# A minibinder against the PhnA N-terminal domain-containing protein

The starting design is a 64-residue minibinder that lays one of its strands alongside a strand of its target, the bacterial PhnA protein N-terminal proteobacterial domain-containing protein.

Target sequence: MSIERRLLQQFSACEICQSTENLSVVGVEPLKNKDTEDHVLVCGNCKDQIENKKELDAFSLRGLQESIWSEKEATKVLSYRLLFRLGNMEVDWAKEAFESAYLEEDTLSWAEATGELSTSSVVHKDSNGAVLLSGDNVVLIKDLVVKGGGFTAKRGTAVRKITLVHDNPDQIEGKVEGQHIVILTQFVKKTS

Starting design: GKEKRLLFVKSTDGARMFYELDGDEPTLYIFRKDNYRFEWRDDGLWIYNINDPDDYYLAKLENQ

Predicted structure:
């Protein structure tokens, strides 16, 4: 039985906002058990916001004030991350809910594991301190072993038309050996 | 298992990506979700191959 079917047996509504519309599951990364404990049943509207297909809407996400207190660890983690994002949009009740939330040590570690709670206004810089912009070209300044991709990108490999990882100043994305990967800015030098 | 200090960088529908930054040469790990299971336990994130019980890692995650 699929994770989605099992969650639909346990829940009849979105775990965030209690809507019954277009229910499906989202996984809370990194997945701990690859099972229902790592997934949250959400409505289509919440899912689109979680997945960044639309801007966060403070009114539709007001249920986060309740879901942050859920006994289900995955729901607490997802709620905590969403409160952080709303707080960065200057939503006052979300800031207060985030600051007063209680997460046990292991739950907080899970919430922090994706790095999204440490984001700030960001400037990307190469290994020499040169400012990086989307569309720039860079070269690797050391060999990068890519396991699971089956290659090593040698020092001097050009990576053209990079994309910035907006909320992490140490990360860019680029295509290497036909594969899109994340590259740390400390491993590159801007060429143009 | 193999214990590794890893930096989580990205999760997609098909894979999770981590860096190992020890030493002079970085390694990017790409763990395909159809081949690997991920379990958060008391001692860290356990990453193991569904088809090979000897292919597993204990990831001590770093924050960036």
């Amino acid at each position: 039985m699929s994770i989605e079917r099992r969650l639909l047996q346990q829940f009849s509504a979105c775990e965030i906002c209690q809507s019954t519309e277009n229910l499906s599951v989202v996984g809370v990364e990194p997945l701990k058990n690859k099972d229902t404990e790592d997934h949250v049943l959400v409505c289509g509207n919440c899912k689109d916001q979680i997945e960044n297909k639309k801007e966060l809407d403070a009114f539709s996400l007001r249920g986060l004030q309740e879901s942050i207190w859920s006994e289900k660890e995955a729901t607490k983690v997802l709620s905590y991350r969403l409160l952080f994002r709303l707080g960065n949009m200057e939503v006052d009740w979300a800031k207060e809910a985030f600051e007063s939330a209680y997460l046990e040590e292991d739950t907080l570690s899970w919430a922090e594991a994706t790095g999204e709670l440490s984001t700030s206004s960001v400037v990307h810089k190469d290994s020499n301190g040169a400012v990086l912009l989307s569309g720039d070209n860079v070269v690797l300044i050391k060999d990068l072993v890519v396991k699971g991709g089956g290659f090593t990108a040698k020092r001097g490999t050009a990576v053209r038309k990079i994309t910035l990882v907006h909320d992490n100043p140490d990360q860019i994305e680029g295509k290497v050996e036909g594969q899109h990967i994340v590259i740390l800015t400390q491993f590159v030098k801007k060429t143009s | 298992g193999k214990e590794k200090r890893l930096l989580f960088v990205k999760s997609t529908d098909g894979a999770r990506m981590f860096y190992e930054l020890d030493g002079d040469e970085p390694t990017l790990y790409i763990f395909r979700k159809d081949n690997y299971r991920f379990e958060w336990r008391d001692d860290g994130l356990w990453i193991y191959n569904i088809n090979d019980p000897d292919d597993y890692y204990l990831a001590k995650l770093e924050n960036q």

Binder Pro26, Leu28 and Ile30 form backbone hydrogen bonds with target Val145 and Lys147, pairing strand 3 with the target. On strand 2, binder Tyr19 sits in a hydrophobic patch of target Leu144, Val182, Leu184 and Phe187. On strand 1, binder Lys10 forms a salt bridge with target Glu173.

All structures and binding effects here are computed, not measured, and may be mistaken. Each variant edits the template, meaning the best binder so far, and is compared with it.

## The binder's sheet and its margins

The first edit is arginine 37 to lysine, at a strand 4 position with no stable target contact. Predicted binding is essentially unchanged, and the starting design remains the template. The pose shifts, but lysine makes no lasting contact either, as might be expected of a charge-preserving swap outside the interface.

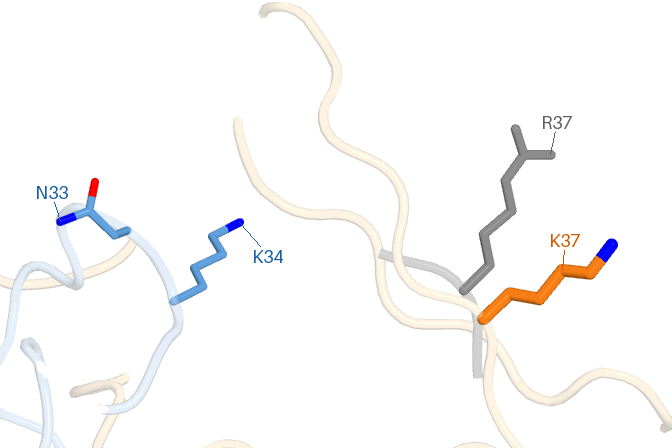
Arginine 37 to lysine with target Asn33 and Lys34, showing the old side chain in gray, the new in orange and target residues in blue. Here and below, any dashes link polar atoms that lie close in one sampled model; the text follows the consensus of the predictions, so the two can differ.

Leucine 28 to arginine comes with leucine 45 to tyrosine. Binder Leu28 rests against target Val146 and Ile181, while Leu45 has no regular partner. The variant underperforms badly in silico, and no reliable pose emerges. Placing a charge among hydrophobic side chains is the likely cost, though the edits are not separated.

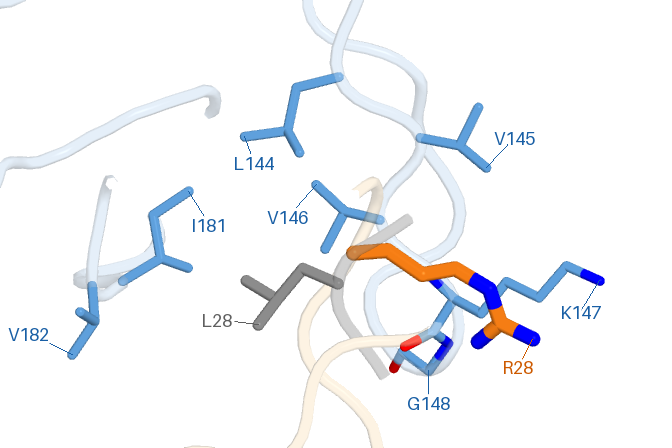
Leucine 28 to arginine, overlaid on the template's pose, with target Val146 and Ile181.

The next variant combines valine 9 to leucine and leucine 61 to phenylalanine. Binder Val9 touches target Gln171 and Val182; Leu61 lies outside the interface. Predicted binding is reduced. Binder Leu9 keeps the same partners, Phe61 reaches target Glu96, and Lys10 leaves target Val182 as the pose shifts. Either larger side chain could be nudging the sheet out of place.

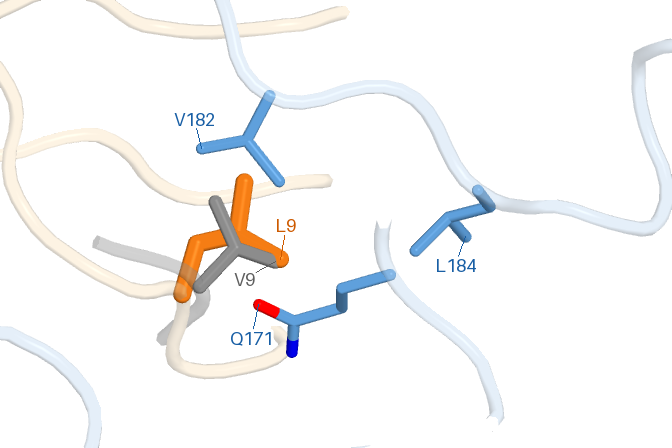
Valine 9 to leucine, overlaid in the new pose, with target Gln171, Val182 and Leu184.

Alanine 15 to leucine enlarges a strand 2 residue that has no persistent contact. The modelled interface improves, and this variant becomes the template. Binder Leu15 only grazes target Gln179, but in the shifted pose Met17 meets target Ile181 and Ile30 meets target Gln179. The benefit may owe more to this resettling than to leucine's own contact.

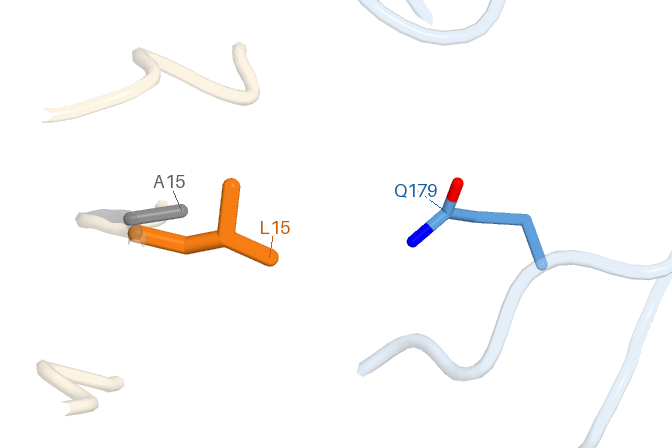
Alanine 15 to leucine, overlaid in the new pose, with target Gln179.

Threonine 12 to glutamate, leucine 15 to valine and leucine 28 to methionine are made together. Binder Thr12 has no steady partner, Leu15 brushes target Gln179, and Leu28 lies against target Val146 and Ile181. Predicted binding is sharply reduced. Methionine retains leucine's contacts, but binder Glu12 and Val15 engage nothing, and Ile30 loses target Gln179. Shortening residue 15 may undo the earlier gain, although the contacts hardly explain so large a drop.

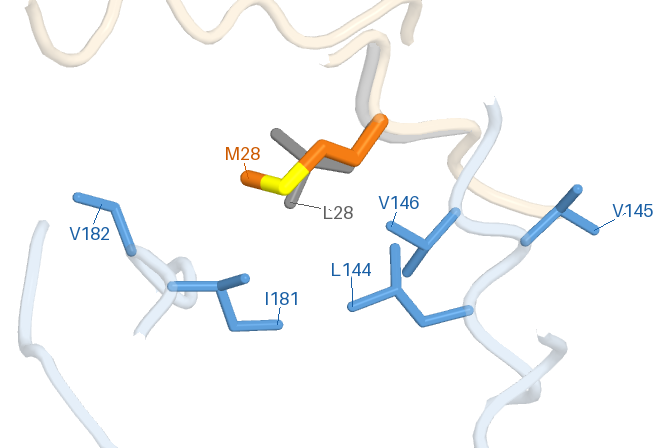
Leucine 28 to methionine with target Val145, Val146 and Ile181.

Aspartate 34 to serine removes a charge from a binder loop clear of the target. The edit is expected to make little difference and is not kept. Serine also finds no partner, which probably explains the indifference.

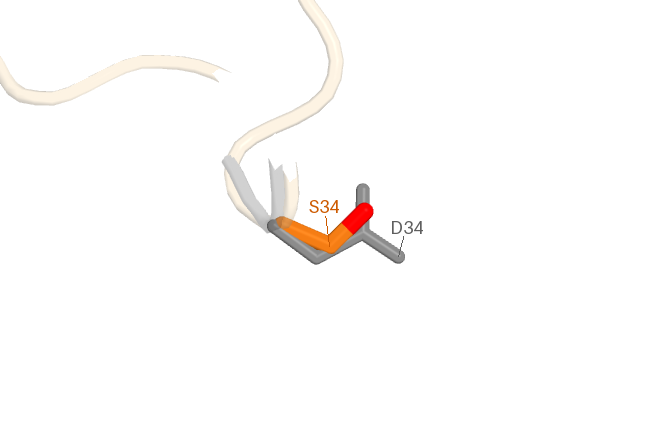
Aspartate 34 to serine, overlaid in the new pose, with no target residue near enough to draw.

Leucine 15 to isoleucine alters the light contact with target Gln179, while threonine 27 to serine trims a residue touching target Val145 and Lys147. The pair underperforms in silico. Binder Ile15 makes no stable contact, Ser27 loses target Val145, and Ile30 loses target Gly148. New contacts, from binder Leu7 to target Leu184 and a hydrogen bond from Tyr29 to target Lys147, apparently do not compensate. Threonine's methyl group and leucine's shape may both matter.

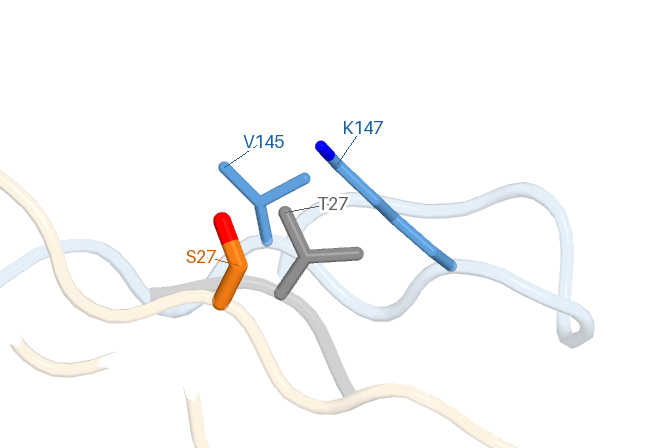
Threonine 27 to serine with target Val145 and Lys147.

## The hydrophobic patch and outlying contacts

One variant joins phenylalanine 8 to alanine, serine 11 to histidine and proline 26 to arginine. Binder Phe8 touches target Tyr102, Ser11 has no regular contact, and Pro26 nestles against target Lys142, Leu144 and Phe187. The modelled interface deteriorates severely, leaving no trustworthy pose. Arginine may be unwelcome beside target Lys142, and losing the phenyl ring could also loosen the binder's fold.

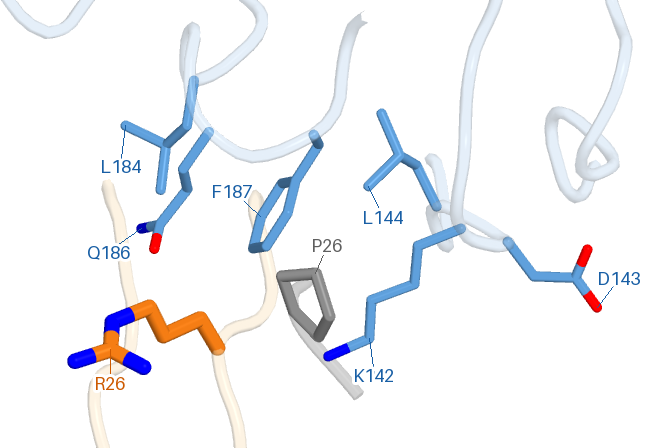
Proline 26 to arginine with target Lys142, Leu144 and Phe187.

Leucine 45 to lysine and leucine 61 to lysine put charges at positions without stable target contacts. Together they are expected to hurt. Binder Lys45 and Phe8 now meet target Trp69, Lys61 skims target Gln65 and Glu96, and Arg16 forms a salt bridge with target Glu71. These additions do not explain the decline; perhaps the leucines support the binder's own packing.

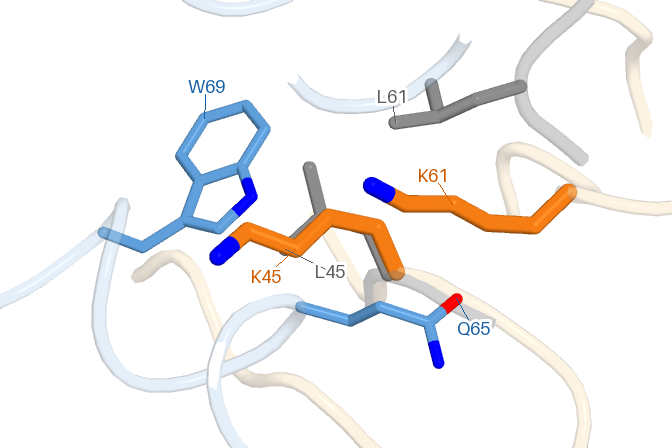
Leucines 45 and 61 to lysine, overlaid in the new pose, with target Gln65 and Trp69.

Tyrosine 19 to lysine is paired with tryptophan 40 to isoleucine. Binder Tyr19 fills the hydrophobic patch and hydrogen-bonds to the backbone of target Val182, while Trp40 touches target Trp69. Predicted binding falls steeply, and the binder cannot be placed with confidence. Lysine is presumably a poor substitute for a ring on this nonpolar surface, though losing tryptophan may contribute.

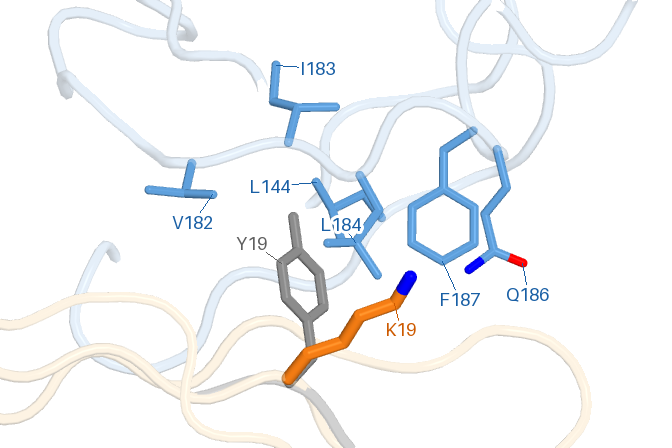
Tyrosine 19 to lysine, overlaid on the template's pose, with target Leu144, Val182, Leu184 and Phe187.

Next come phenylalanine 8 to leucine, at the contact with target Tyr102, and proline 26 to phenylalanine, against target Lys142, Leu144 and Phe187. Predicted binding is about the same, so the template stays. Binder Phe26 keeps the backbone hydrogen bond and spreads onto target Asp143 and Leu184. As the pose shifts, binder Leu8 and Leu21 are left without partners and Tyr19 loses target Phe187, so gains and losses may cancel.

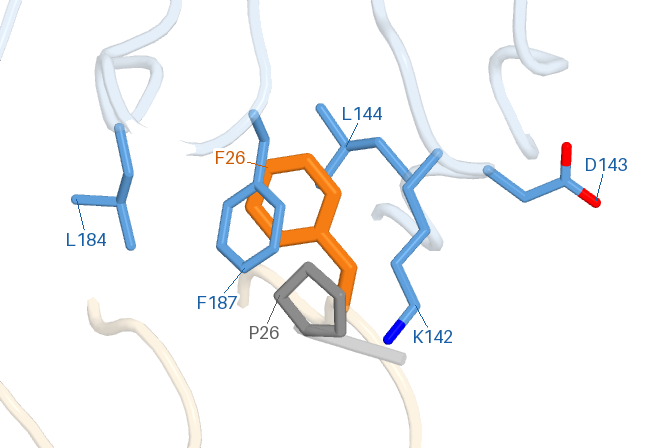
Proline 26 to phenylalanine, overlaid in the new pose, with target Asp143, Leu144, Leu184 and Phe187.

Serine 11 to tyrosine accompanies methionine 17 to leucine and leucine 21 to isoleucine. Binder Ser11 has no steady partner, Met17 touches target Ile181, and Leu21 touches target Leu184 and Phe187. In silico, the variant underperforms by a wide margin. The pose moves, binder Leu17 switches to target Val182, and neither Tyr11 nor Ile21 holds a contact. Altered bulk and branching may disturb the sheet's fit, but no single edit can be blamed.

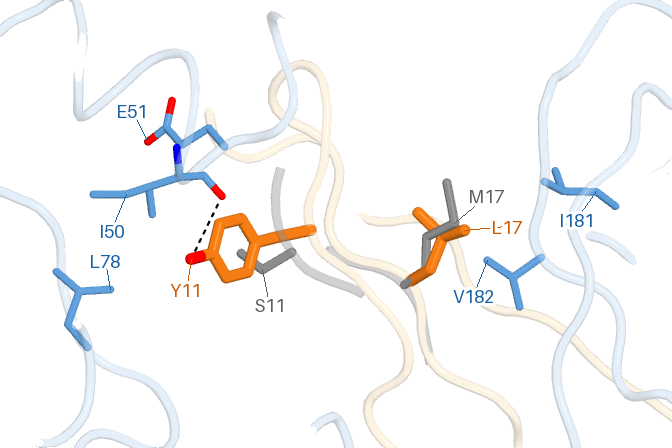
Methionine 17 to leucine and serine 11 to tyrosine, overlaid in the new pose, with target residues including Ile181 and Val182.

Leucine 21 to arginine, glutamate 25 to alanine and proline 26 to serine all fall in one loop. Binder Leu21 and Pro26 border the hydrophobic patch, and Glu25 lies near the like charge of target Asp143. The combination is expected to hurt greatly and yields no dependable pose. Making the patch's border polar probably outweighs any relief of charge repulsion.

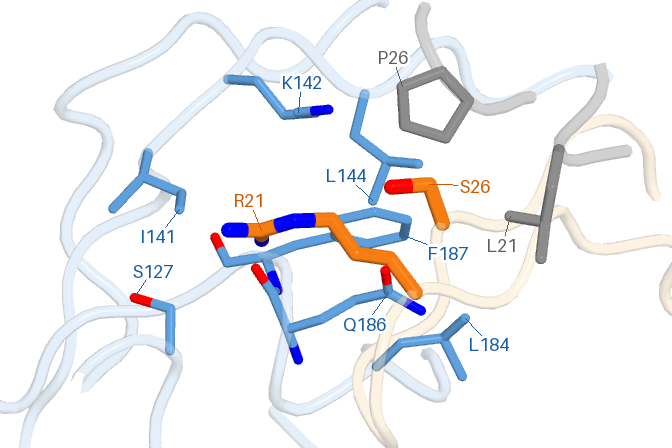
Proline 26 to serine and leucine 21 to arginine, overlaid on the template's pose, with target Lys142, Leu144, Leu184 and Phe187.

Phenylalanine 18 to valine changes a residue with no lasting target contact, while leucine 28 to glutamate changes the one against target Val146 and Ile181. Predicted binding is greatly reduced, with no convincing placement of the binder. Alongside the arginine variant, this suggests that position 28 tolerates neither charge, although both variants carry a second edit.

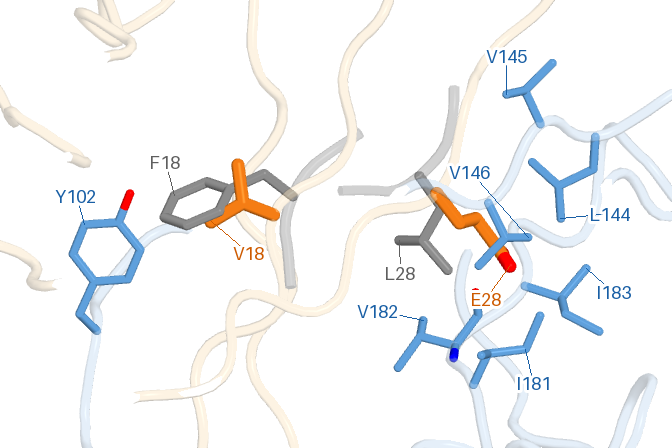
Leucine 28 to glutamate and phenylalanine 18 to valine, overlaid on the template's pose, with target Tyr102, Val146 and Ile181.

## The first hairpin and the pairing strand

Serine 11 to aspartate and glycine 14 to aspartate add negative charge near the turn between strands 1 and 2, where neither residue has a stable target contact. The variant outperforms the template in silico and replaces it. Neither aspartate gains a steady partner, so the contacts offer no explanation. A better-supported turn or longer-range electrostatics could be responsible.

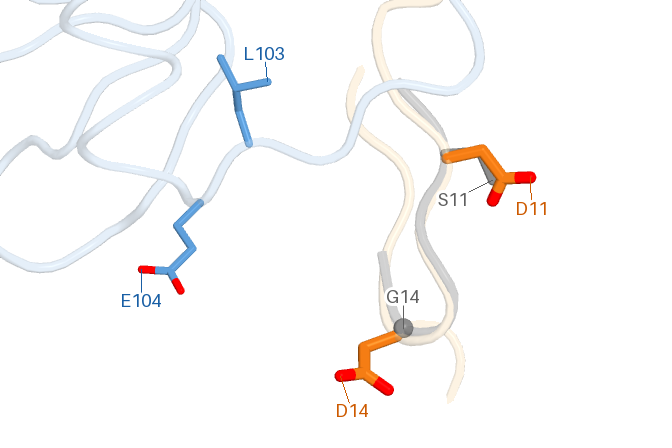
Serine 11 and glycine 14 to aspartate with target Leu103 and Glu104.

Phenylalanine 8 to leucine returns, now with glycine 23 to alanine and glutamate 25 to valine. In this template binder Phe8 just brushes target Gln171, Gly23 has no partner, and Glu25 sits against target Asp143. Predicted binding is improved, and all three edits are carried forward. Binder Val25 still touches target Asp143, while Leu8 and Ala23 make no steady contact. Binder Leu21 leaves the patch, and Lys10 loses its packing against target Glu173 but keeps the salt bridge. Relief of repulsion at position 25 is a plausible cause, though it is not isolated.

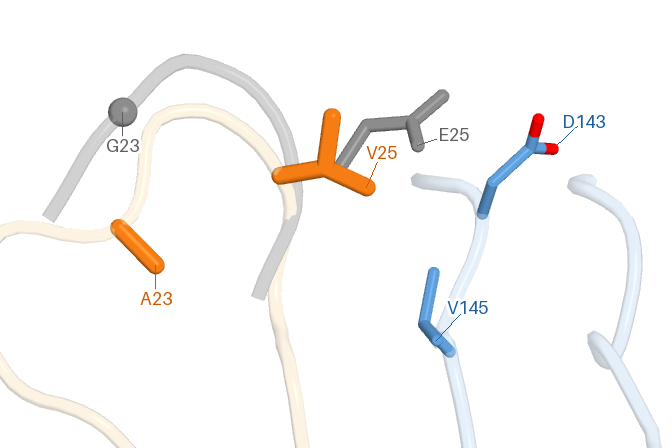
Glutamate 25 to valine and glycine 23 to alanine with target Asp143 and Val145.

Proline 26 to alanine, leucine 28 to tyrosine and isoleucine 30 to valine run along the pairing edge. Binder Pro26 touches target Lys142, Leu144 and Phe187; Leu28 touches target Ile181; and Ile30 touches target Val146, Gly148 and Gln179. The modelled interface deteriorates sharply. Backbone pairing survives in a shifted pose, but both smaller residues lose contacts. Binder Tyr28 reaches target Leu144 and hydrogen-bonds to the backbone of target Val182 and Leu184, while Tyr19 loses target Leu144 and Val182. The two tyrosines appear to compete for one site.

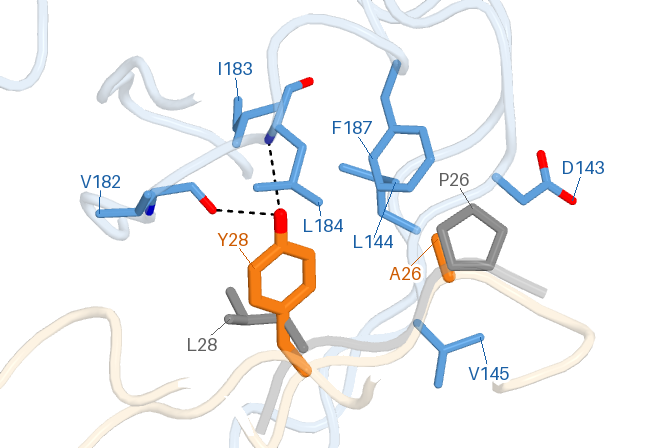
Leucine 28 to tyrosine and proline 26 to alanine with target Leu144, Val182, Leu184 and Phe187.

Tyrosine 19 to methionine replaces the ring in the hydrophobic patch, and valine 25 to arginine changes the residue against target Asp143. The pair is expected to hurt and is not kept. Binder Arg25 forms a salt bridge with that aspartate, but Met19 holds only target Leu184 and Phe187. The lost packing and hydrogen bond probably cost more than the charge pair returns.

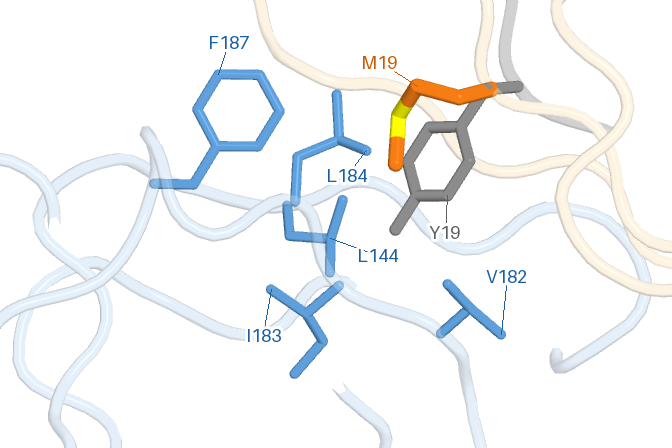
Tyrosine 19 to methionine with target Leu144, Val182, Leu184 and Phe187.

## The whole interface

The best design combines phenylalanine 8 to leucine, serine 11 to aspartate, glycine 14 to aspartate, alanine 15 to leucine, glycine 23 to alanine and glutamate 25 to valine. It far outperforms the starting design in silico, and its interface is confidently predicted.

Final design: GKEKRLLLVKDTDDLRMFYELDADVPTLYIFRKDNYRFEWRDDGLWIYNINDPDDYYLAKLENQ

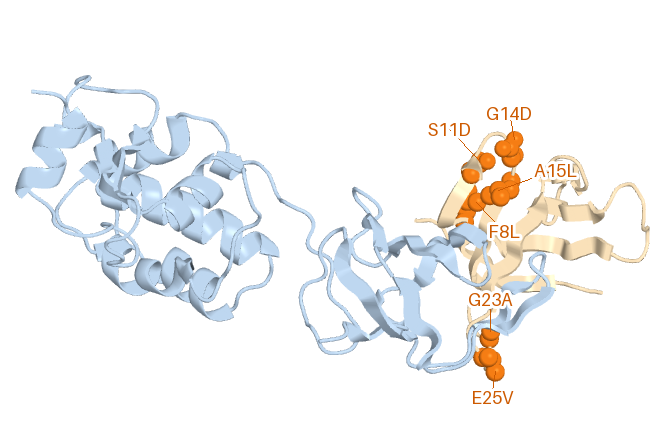
The final complex, with the target pale blue, the binder pale orange and side chains that differ from the start as orange spheres.

The predictions favor a binder whose residues 26 to 30 pair with the backbone of target Val145 and Lys147 and cover the neighboring nonpolar surface. Binder Thr27, Leu28 and Ile30 supply that packing, with proline or possibly phenylalanine at 26. They also favor tyrosine at binder position 19, which both fills the hydrophobic patch and hydrogen-bonds to target Val182. Binder Val9 and Met17 extend the packing, and Lys10 complements target Glu173.

At the binder's margins, the models favor leucine at 15, the only gain traced to a single edit. Aspartates at 11 and 14 and an uncharged residue at 25 are supported only in combinations. Also on the evidence of combined edits, the predictions disfavor charge at 19 or 28, a polar loop beside the patch, a competing tyrosine at 28, and lysines in place of Leu45 and Leu61. Extra contacts alone do not ensure better predicted binding, especially when they displace Tyr19.